Nanobody substitutions at a mixed polar and apolar site on a GIY-YIG domain

The site posed a problem of mixed chemistry. Hydrophobic side chains on a helix and neighbouring strands lay among charged residues and exposed backbone groups, so a binder had to cover the apolar surface without burying polar atoms unpaired. The target was a GIY-YIG domain-containing protein from Verrucomicrobiota, possibly a single domain of it, and the binder was a 125-residue nanobody. All structures and outcomes here were computed by structure prediction, and none was measured.

Target sequence: MASVYILQGTTGRYYIGCTEDIEKRVTRHNSGMVHSTKRIGLPVSLIAYCNVEDMAKARTLEAKLKSWKNSKKALQCIRSFNP

Starting nanobody: QVQLQESGGGLVQAGGSLRLSCAASGHTRRILAMGWFRQAPGKEREFVGAIALIGGITSYADSVKDRFTISRDNAKNTVYLEMNNLKPEDTAVYYCAAAEASRTTDAAMRLADYWGQGTQVTVSS

Predicted complex (target, then binder):
């Protein structure tokens, strides 16, 4: 099982990612050890996630969401998996 | 669509301890934060504290910092409030709140999507 997730930083900007362990990943983002999320402002808040069968599907969904260059659309998509 | 059930309230003497529980049931997959507010007679509802269900970040009101601890058990969809060194001014109805966003600040939790019925905590001197 893997997850695709959206974080929002204190700047209001979003970050989209995927992981095999959402707990560890969110903790790592908030530790300040992830340069890509430091740019959106710490601490980051998890605002949505969804579970998928494996990392291959997670990476595919993540890439699709990022390709839209539209964080609102990405958020709506992830939330549709958790009605 | 989400129900919150509080338990653990009661009467306790000053200096004592209580542990409150809030169990979430129903469509809980979108719940990302849970927390506690309290309301004493004649006063406005006051933030106590909250926890992010993923990542575990906590926030507390200054008045309870170092005396109260919030913890979670995600397998049971439950959060706890451990209250130590209780004082008469802690007397209130304690409400559980649950939100679909993970921010644990007072302002964010006041906008929580779901609220419990409350449990009375009475601290006698």
């Amino acid at each position: 099982m893997a997850s695709v997730y959206i974080l929002q930083g204190t700047t209001g900007r979003y970050y989209i990612g995927c992981t095999e362990d959402i707990e560890k990943r969110v903790t790592r983002h908030n530790s300040g050890m992830v340069h890509s999320t430091k740019r959106i402002g710490l601490p980051v808040s998890l605002i949505a996630y969804c579970n998928v069968e494996d990392m291959a599907k997670a990476r595919t969904l993540e890439a699709k969401l990022k390709s839209w260059k539209n964080s609102k659309k990405a958020l709506q998509c992830i939330r549709s998996f958790n009605p | 669509q989400v129900q919150l059930q509080e338990s653990g309230g009661g009467l306790v003497q000053a200096g004592g301890s209580l542990r409150l529980s809030c169990a979430a049931s129903g469509h809980t997959r979108r719940i990302l934060a849970m927390g506690w507010f309290r309301q004493a007679p004649g006063k406005e509802r006051e933030f106590v504290g909250a926890i992010a269900l993923i990542g575990g970040i906590t926030s507390y009101a200054d008045s309870v910092k170092d005396r109260f601890t919030i913890s979670r058990d995600n397998a049971k969809n439950t959060v706890y409030l451990e209250m130590n060194n209780l004082k008469p001014e802690d007397t209130a109805v304690y409400y559980c709140a649950a939100a679909e966003a993970s921010r644990t600040t007072d302002a964010a939790m006041r906008l929580a999507d779901y609220w419990g019925q409350g449990t009375q905590v009475t601290v006698s001197s």

Numbering runs sequentially along each chain and follows no antibody scheme. In the starting model, the nanobody's CDR1 placed R30 against target N82 and L32 against target L46, I47 and Y49. CDR2 lay along a target helix, while framework R72 formed a salt bridge with target E23 and CDR3 met the strand at target L46. Every substitution below was in the nanobody, and the starting design was the first running best.

(1) The CDR2 candidate I54L/I57S ranked lower than the running best. I54 had rested on target I22, E23, V26 and L46, and I57 on target N30, but the candidate could not be placed with confidence. Leucine branches differently from isoleucine and serine offers much less surface, so either could have loosened the fit to the helix.

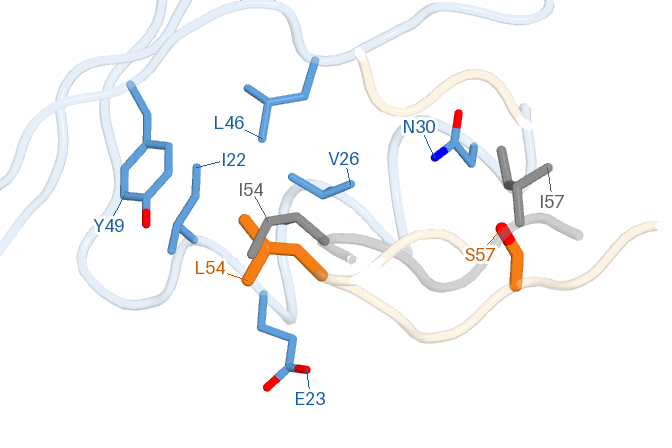
I54L/I57S near target I22, E23, V26, N30 and L46, with old side chains in gray, new ones in orange and target residues in blue. Each close-up shows one of several predicted models, with close polar atoms joined by dashes; a bond that most other predictions lack is treated as absent in the text.

(2) L32W/I54K ranked far lower. Both original residues had covered the hydrophobic patch around target L46, and no reliable arrangement emerged without them. Tryptophan may have been too bulky at CDR1 position 32, or lysine too polar at CDR2 position 54; the two effects were not separated.

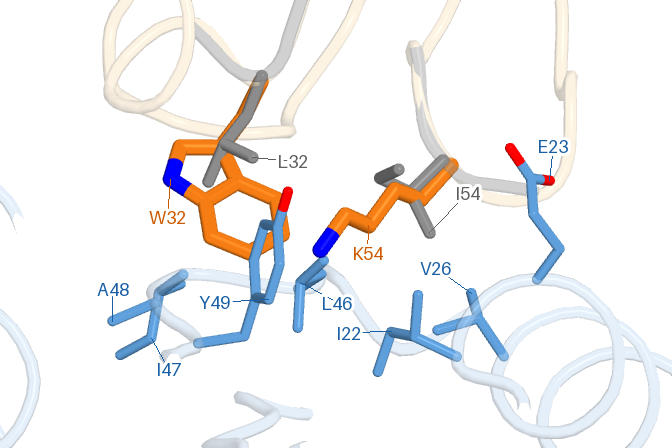
L32W/I54K, overlaid on the earlier pose, near target I22, V26, L46, I47 and Y49.

(3) With R30F/A107R, the ranking was essentially unchanged and the running best was retained. In CDR1, F30 lay against target R79, whereas R30 had lain against N82. CDR3 position 107 made no consistent contact before or after. An aromatic ring can stack on arginine, so one contact may simply have replaced another.

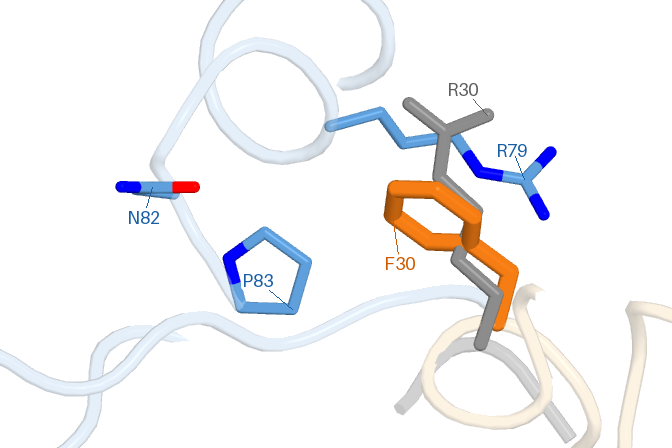
R30F beside target R79, N82 and P83.

(4) G55S, alone in CDR2, ranked lower. The backbone of G55 had hydrogen-bonded to target E23, and with serine the binding mode became uncertain. Glycine permits close approach and backbone angles that other residues disfavor, so even a small side chain may have disturbed this turn.

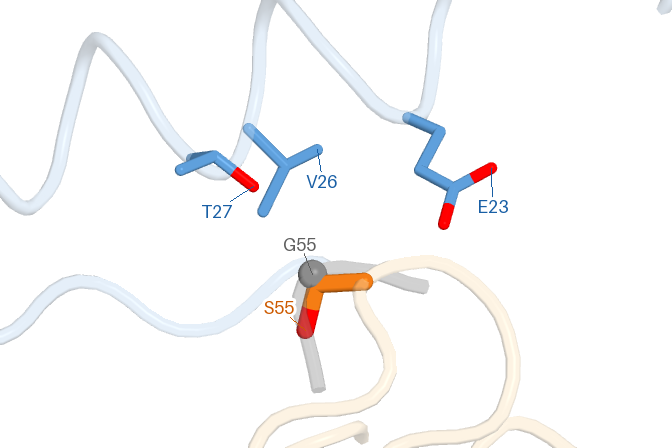
G55S beside target E23, V26 and T27.

(5) The combination R29L/R30Q/A101I also ranked lower. In CDR1, R29 had grazed target N82 and R30 had packed against it, while A101 in CDR3 had only brushed target L46. The new model was too uncertain to show contacts, leaving open whether losing the arginines or enlarging residue 101 mattered more.

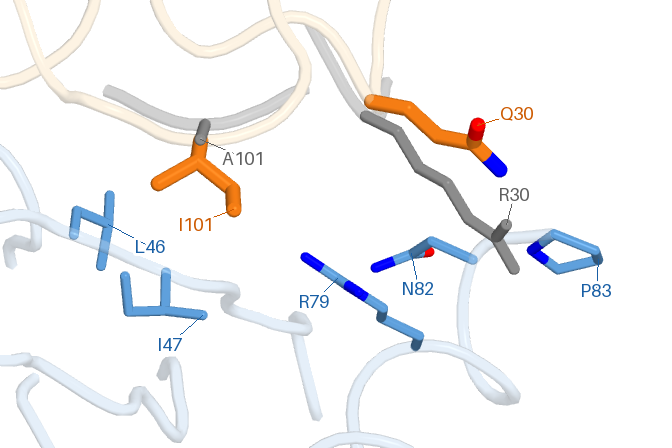
R30Q and A101I near target L46, I47, R79, N82 and P83.

(6) I57M/A101N/R103N ranked higher and became the running best. M57 preserved the CDR2 contact with target N30. In CDR3, N101 formed a hydrogen bond to target S45, where alanine had barely reached L46, and N103 stayed as marginal to S45 as arginine had been. The new hydrogen bond was a plausible contributor, but no substitution was isolated.

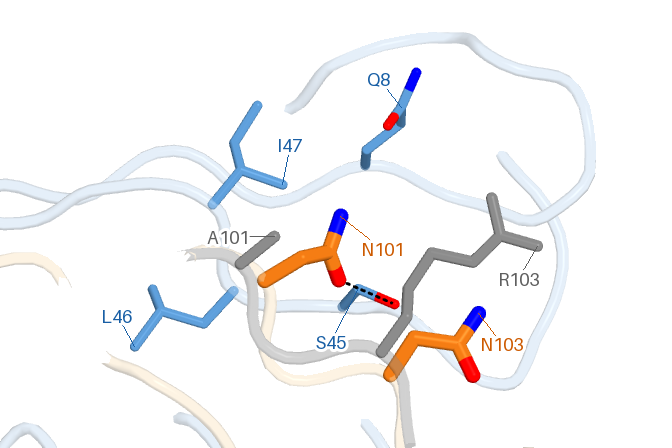
A101N and R103N near target Q8, S45, L46 and I47.

(7) R29V/L32E/N103S fell far lower in the ranking, with no dependable model of the complex. R29 had been resting on target N82, L32 on L46, I47 and Y49, and N103 only lightly on S45. A carboxylate is costly to bury against hydrophobic residues, which made L32E a likely but unconfirmed cause.

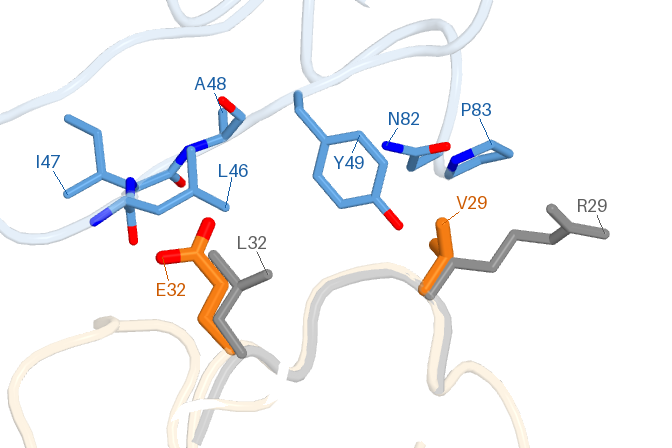
L32E and R29V, overlaid on the earlier pose, near target L46, I47, Y49 and N82.

(8) The CDR3 pair E100H/N101T ranked higher and was carried forward. E100 had skimmed target I47 and R79, and H100 skimmed L46 as well. T101 gave up the hydrogen bond to target S45 for light contact with S45, L46 and I47, so that bond was evidently dispensable. Elsewhere, nanobody R30 gained a hydrogen bond to the backbone of target R79 and no longer held its charge close to that arginine's. This rearrangement may have explained more than the faint contacts of the new residues did.

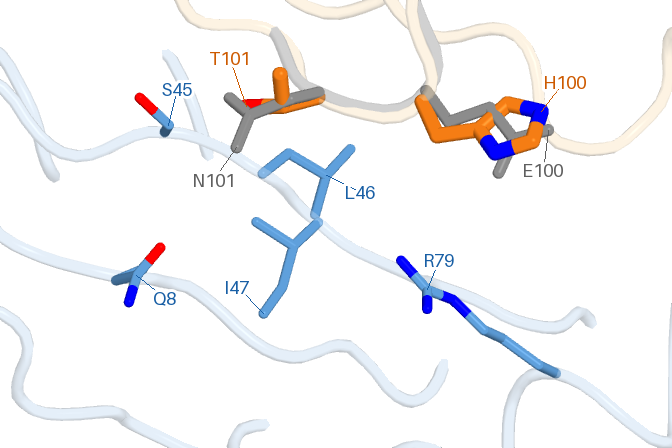
E100H/N101T near target S45, L46, I47 and R79.

(9) R29I/R30Y/L53H ranked far lower than the new running best. R29 had lain on target N82, R30 had hydrogen-bonded to the backbone of R79 and N82, and L53 in CDR2 had just reached target E23. The candidate found no trustworthy placement. Losing the R30 bonds may have contributed, although phenylalanine had been tolerated there in candidate 3, so an aromatic ring alone was an incomplete explanation.

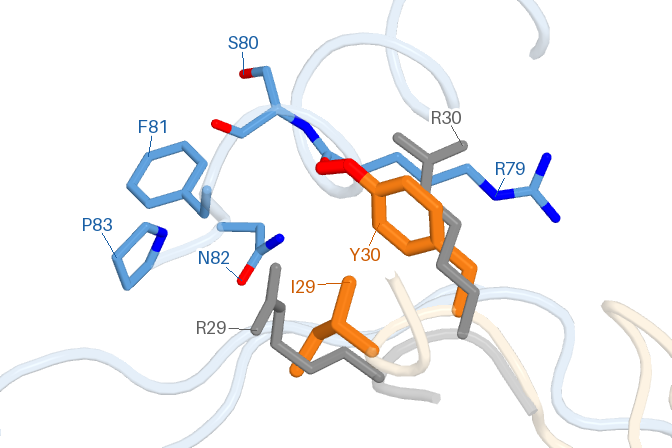
R30Y and R29I near target R79, F81, N82 and P83.

(10) For G55Y, the ranking was far lower. The glycine's backbone hydrogen bond to target E23 gave way to an unresolved binding mode. Together with the milder loss for serine, this suggested little room for a side chain where CDR2 met the helix.

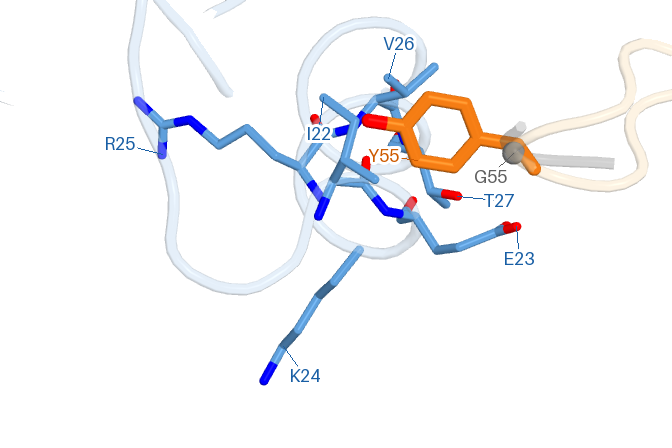
G55Y, overlaid on the earlier pose, beside target E23, V26 and T27.

(11) G55L/N103L likewise ranked far lower and could not be positioned reliably. G55 had bonded to target E23, whereas N103 had scarcely met target S45. Given the single substitutions at position 55, replacing the glycine was probably sufficient to explain the loss.

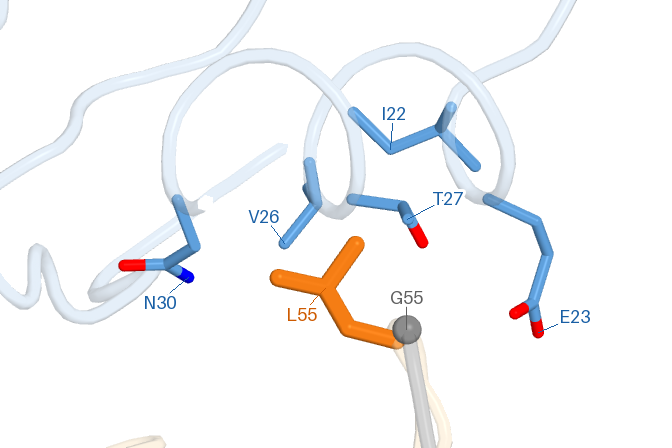
G55L, overlaid on the earlier pose, beside target I22, E23, V26, T27 and N30.

(12) The candidate R30Q/G56Y/S102Q came out far lower, again without a well-defined complex. It removed the R30 side chain that bonded to the target's backbone at R79 and N82, and added a ring at CDR2 position 56, which had made no lasting contact. It also enlarged S102 in CDR3, which had packed against target L46 and hydrogen-bonded to its backbone through both main chain and side chain. Any of these could have been responsible.

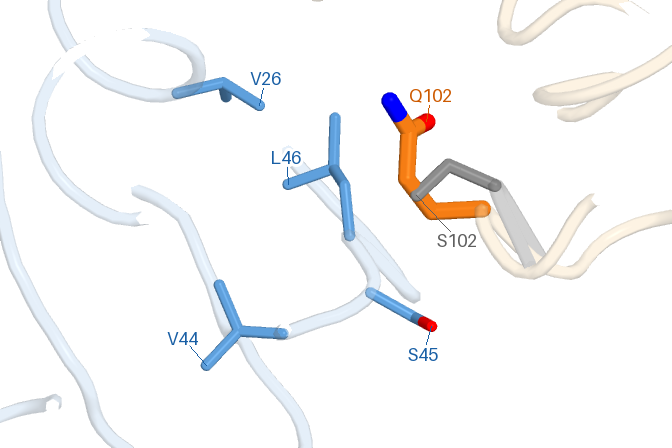
S102Q, overlaid on the earlier pose, near target V26, V44, S45 and L46.

(13) On its own, S102I ranked far lower. The serine's close pairing with target L46 was replaced by no credible arrangement. Isoleucine might seem suited to a neighbouring leucine, but its branched side chain probably kept the two backbones from approaching each other.

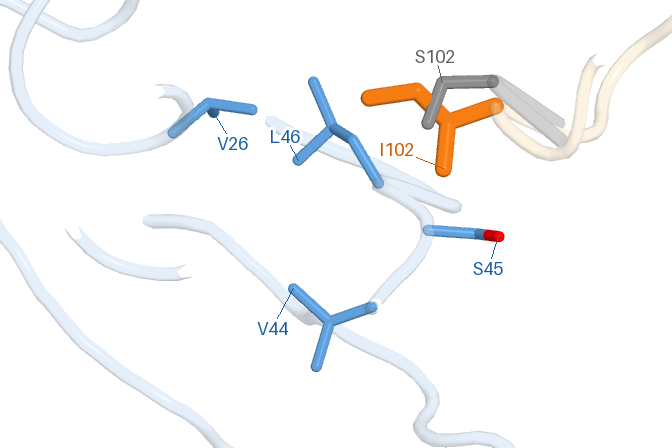
S102I, overlaid on the earlier pose, near target V26, V44, S45 and L46.

(14) L32F/T101W/N103S ranked far lower, and its placement was uncertain. L32 had fitted against target L46, I47 and Y49, with T101 lightly touching S45 to I47 and N103 grazing S45. Aromatic rings at positions 32 and 101 may have crowded the same stretch of strand, though the combined result did not single out either.

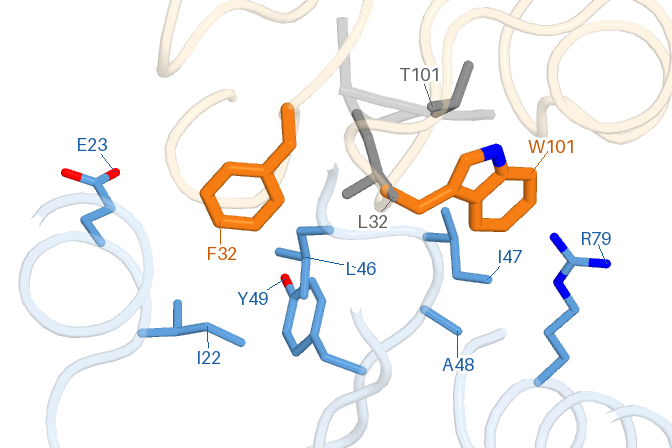
L32F and T101W near target L46, I47, A48 and Y49.

(15) R29F in CDR1 left the ranking about level and was not kept. F29 retained the contact with target N82 and extended it to Y49. Meanwhile, nanobody R30 lost its hydrogen bond to the N82 backbone and again came near the positive charge of target R79. The added packing and the poorer R30 geometry may have cancelled.

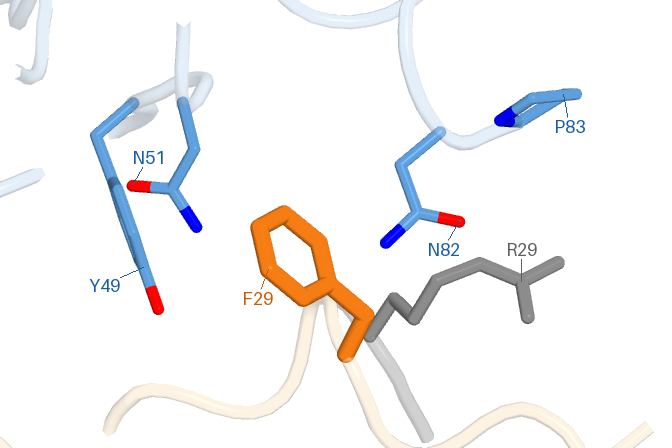
R29F near target Y49, N51, N82 and P83.

(16) S102G ranked higher and took over as the running best. G102 kept the main-chain hydrogen bond with target L46 while shedding serine's side-chain bond and packing. Nanobody I54 also lost a contact with target Y49. The contacts alone therefore did not explain the gain. One inference, consistent with the isoleucine and glutamine candidates, was that this position was cramped and glycine let the backbones pair with less strain.

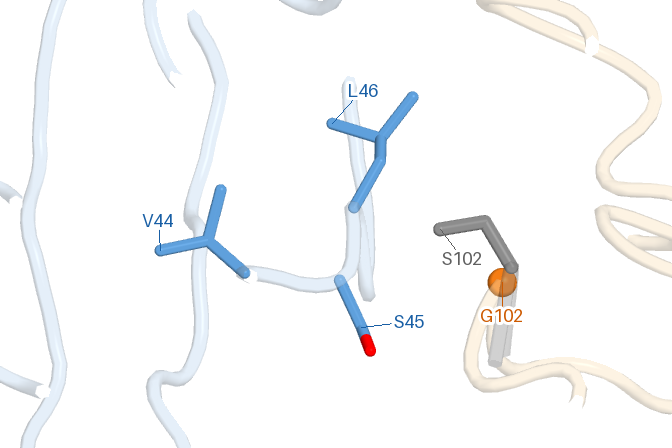
S102G beside target V44, S45 and L46.

(17) The CDR3 candidate T101N/T105S/L111R ranked about the same, so the running best stood. N101 packed against target I47, where threonine had only brushed L46 and I47. Positions 105 and 111 had no persistent target contact in either form. Both of these modest polar residues appeared acceptable at position 101.

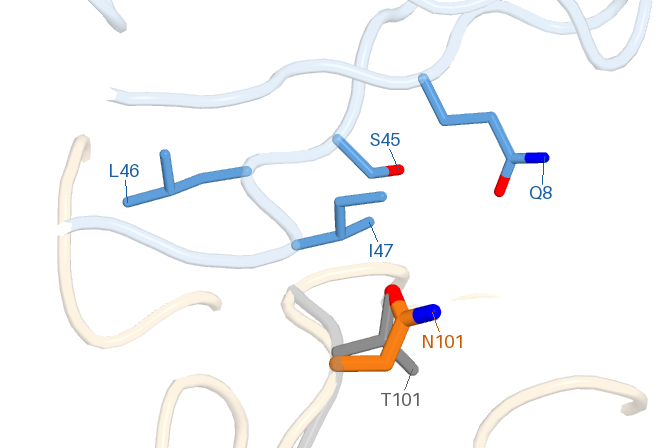
T101N near target Q8, S45, L46 and I47.

The best design overall was candidate 16, which carried I57M/E100H/A101T/S102G/R103N relative to the start. It ranked far higher than the starting nanobody, and its interface was predicted with confidence.

Final nanobody: QVQLQESGGGLVQAGGSLRLSCAASGHTRRILAMGWFRQAPGKEREFVGAIALIGGMTSYADSVKDRFTISRDNAKNTVYLEMNNLKPEDTAVYYCAAAHTGNTTDAAMRLADYWGQGTQVTVSS

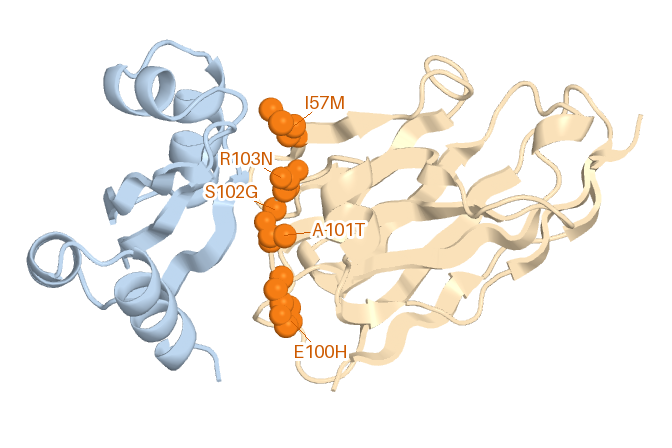
The whole final complex, with the target in pale blue, the nanobody in pale orange and side chains that differ from the start as orange spheres.

For this target, the predictions favored a hydrophobic centre flanked by close backbone contacts. Nanobody L32 covered target L46, I47 and Y49, and I54 covered I22, E23, V26 and L46. Both were best left as these aliphatic residues, although their replacements were only tested in combinations. The clearest preferences were for glycine at position 55, bonded to target E23, and at position 102, paired with the backbone of L46.

Around that centre, the final model placed nanobody R72 in a salt bridge with target E23, a contact never varied, and M57 against N30 and P43. R30 hydrogen-bonded to the target's backbone at R79 and N82, though phenylalanine had been tolerated there in an earlier design. Threonine or asparagine suited position 101. The predictions argued against any side chain at 55 and a large one at 102 and, less directly, against charged residues at 32 or 54 and aromatic bulk at 32 or 101.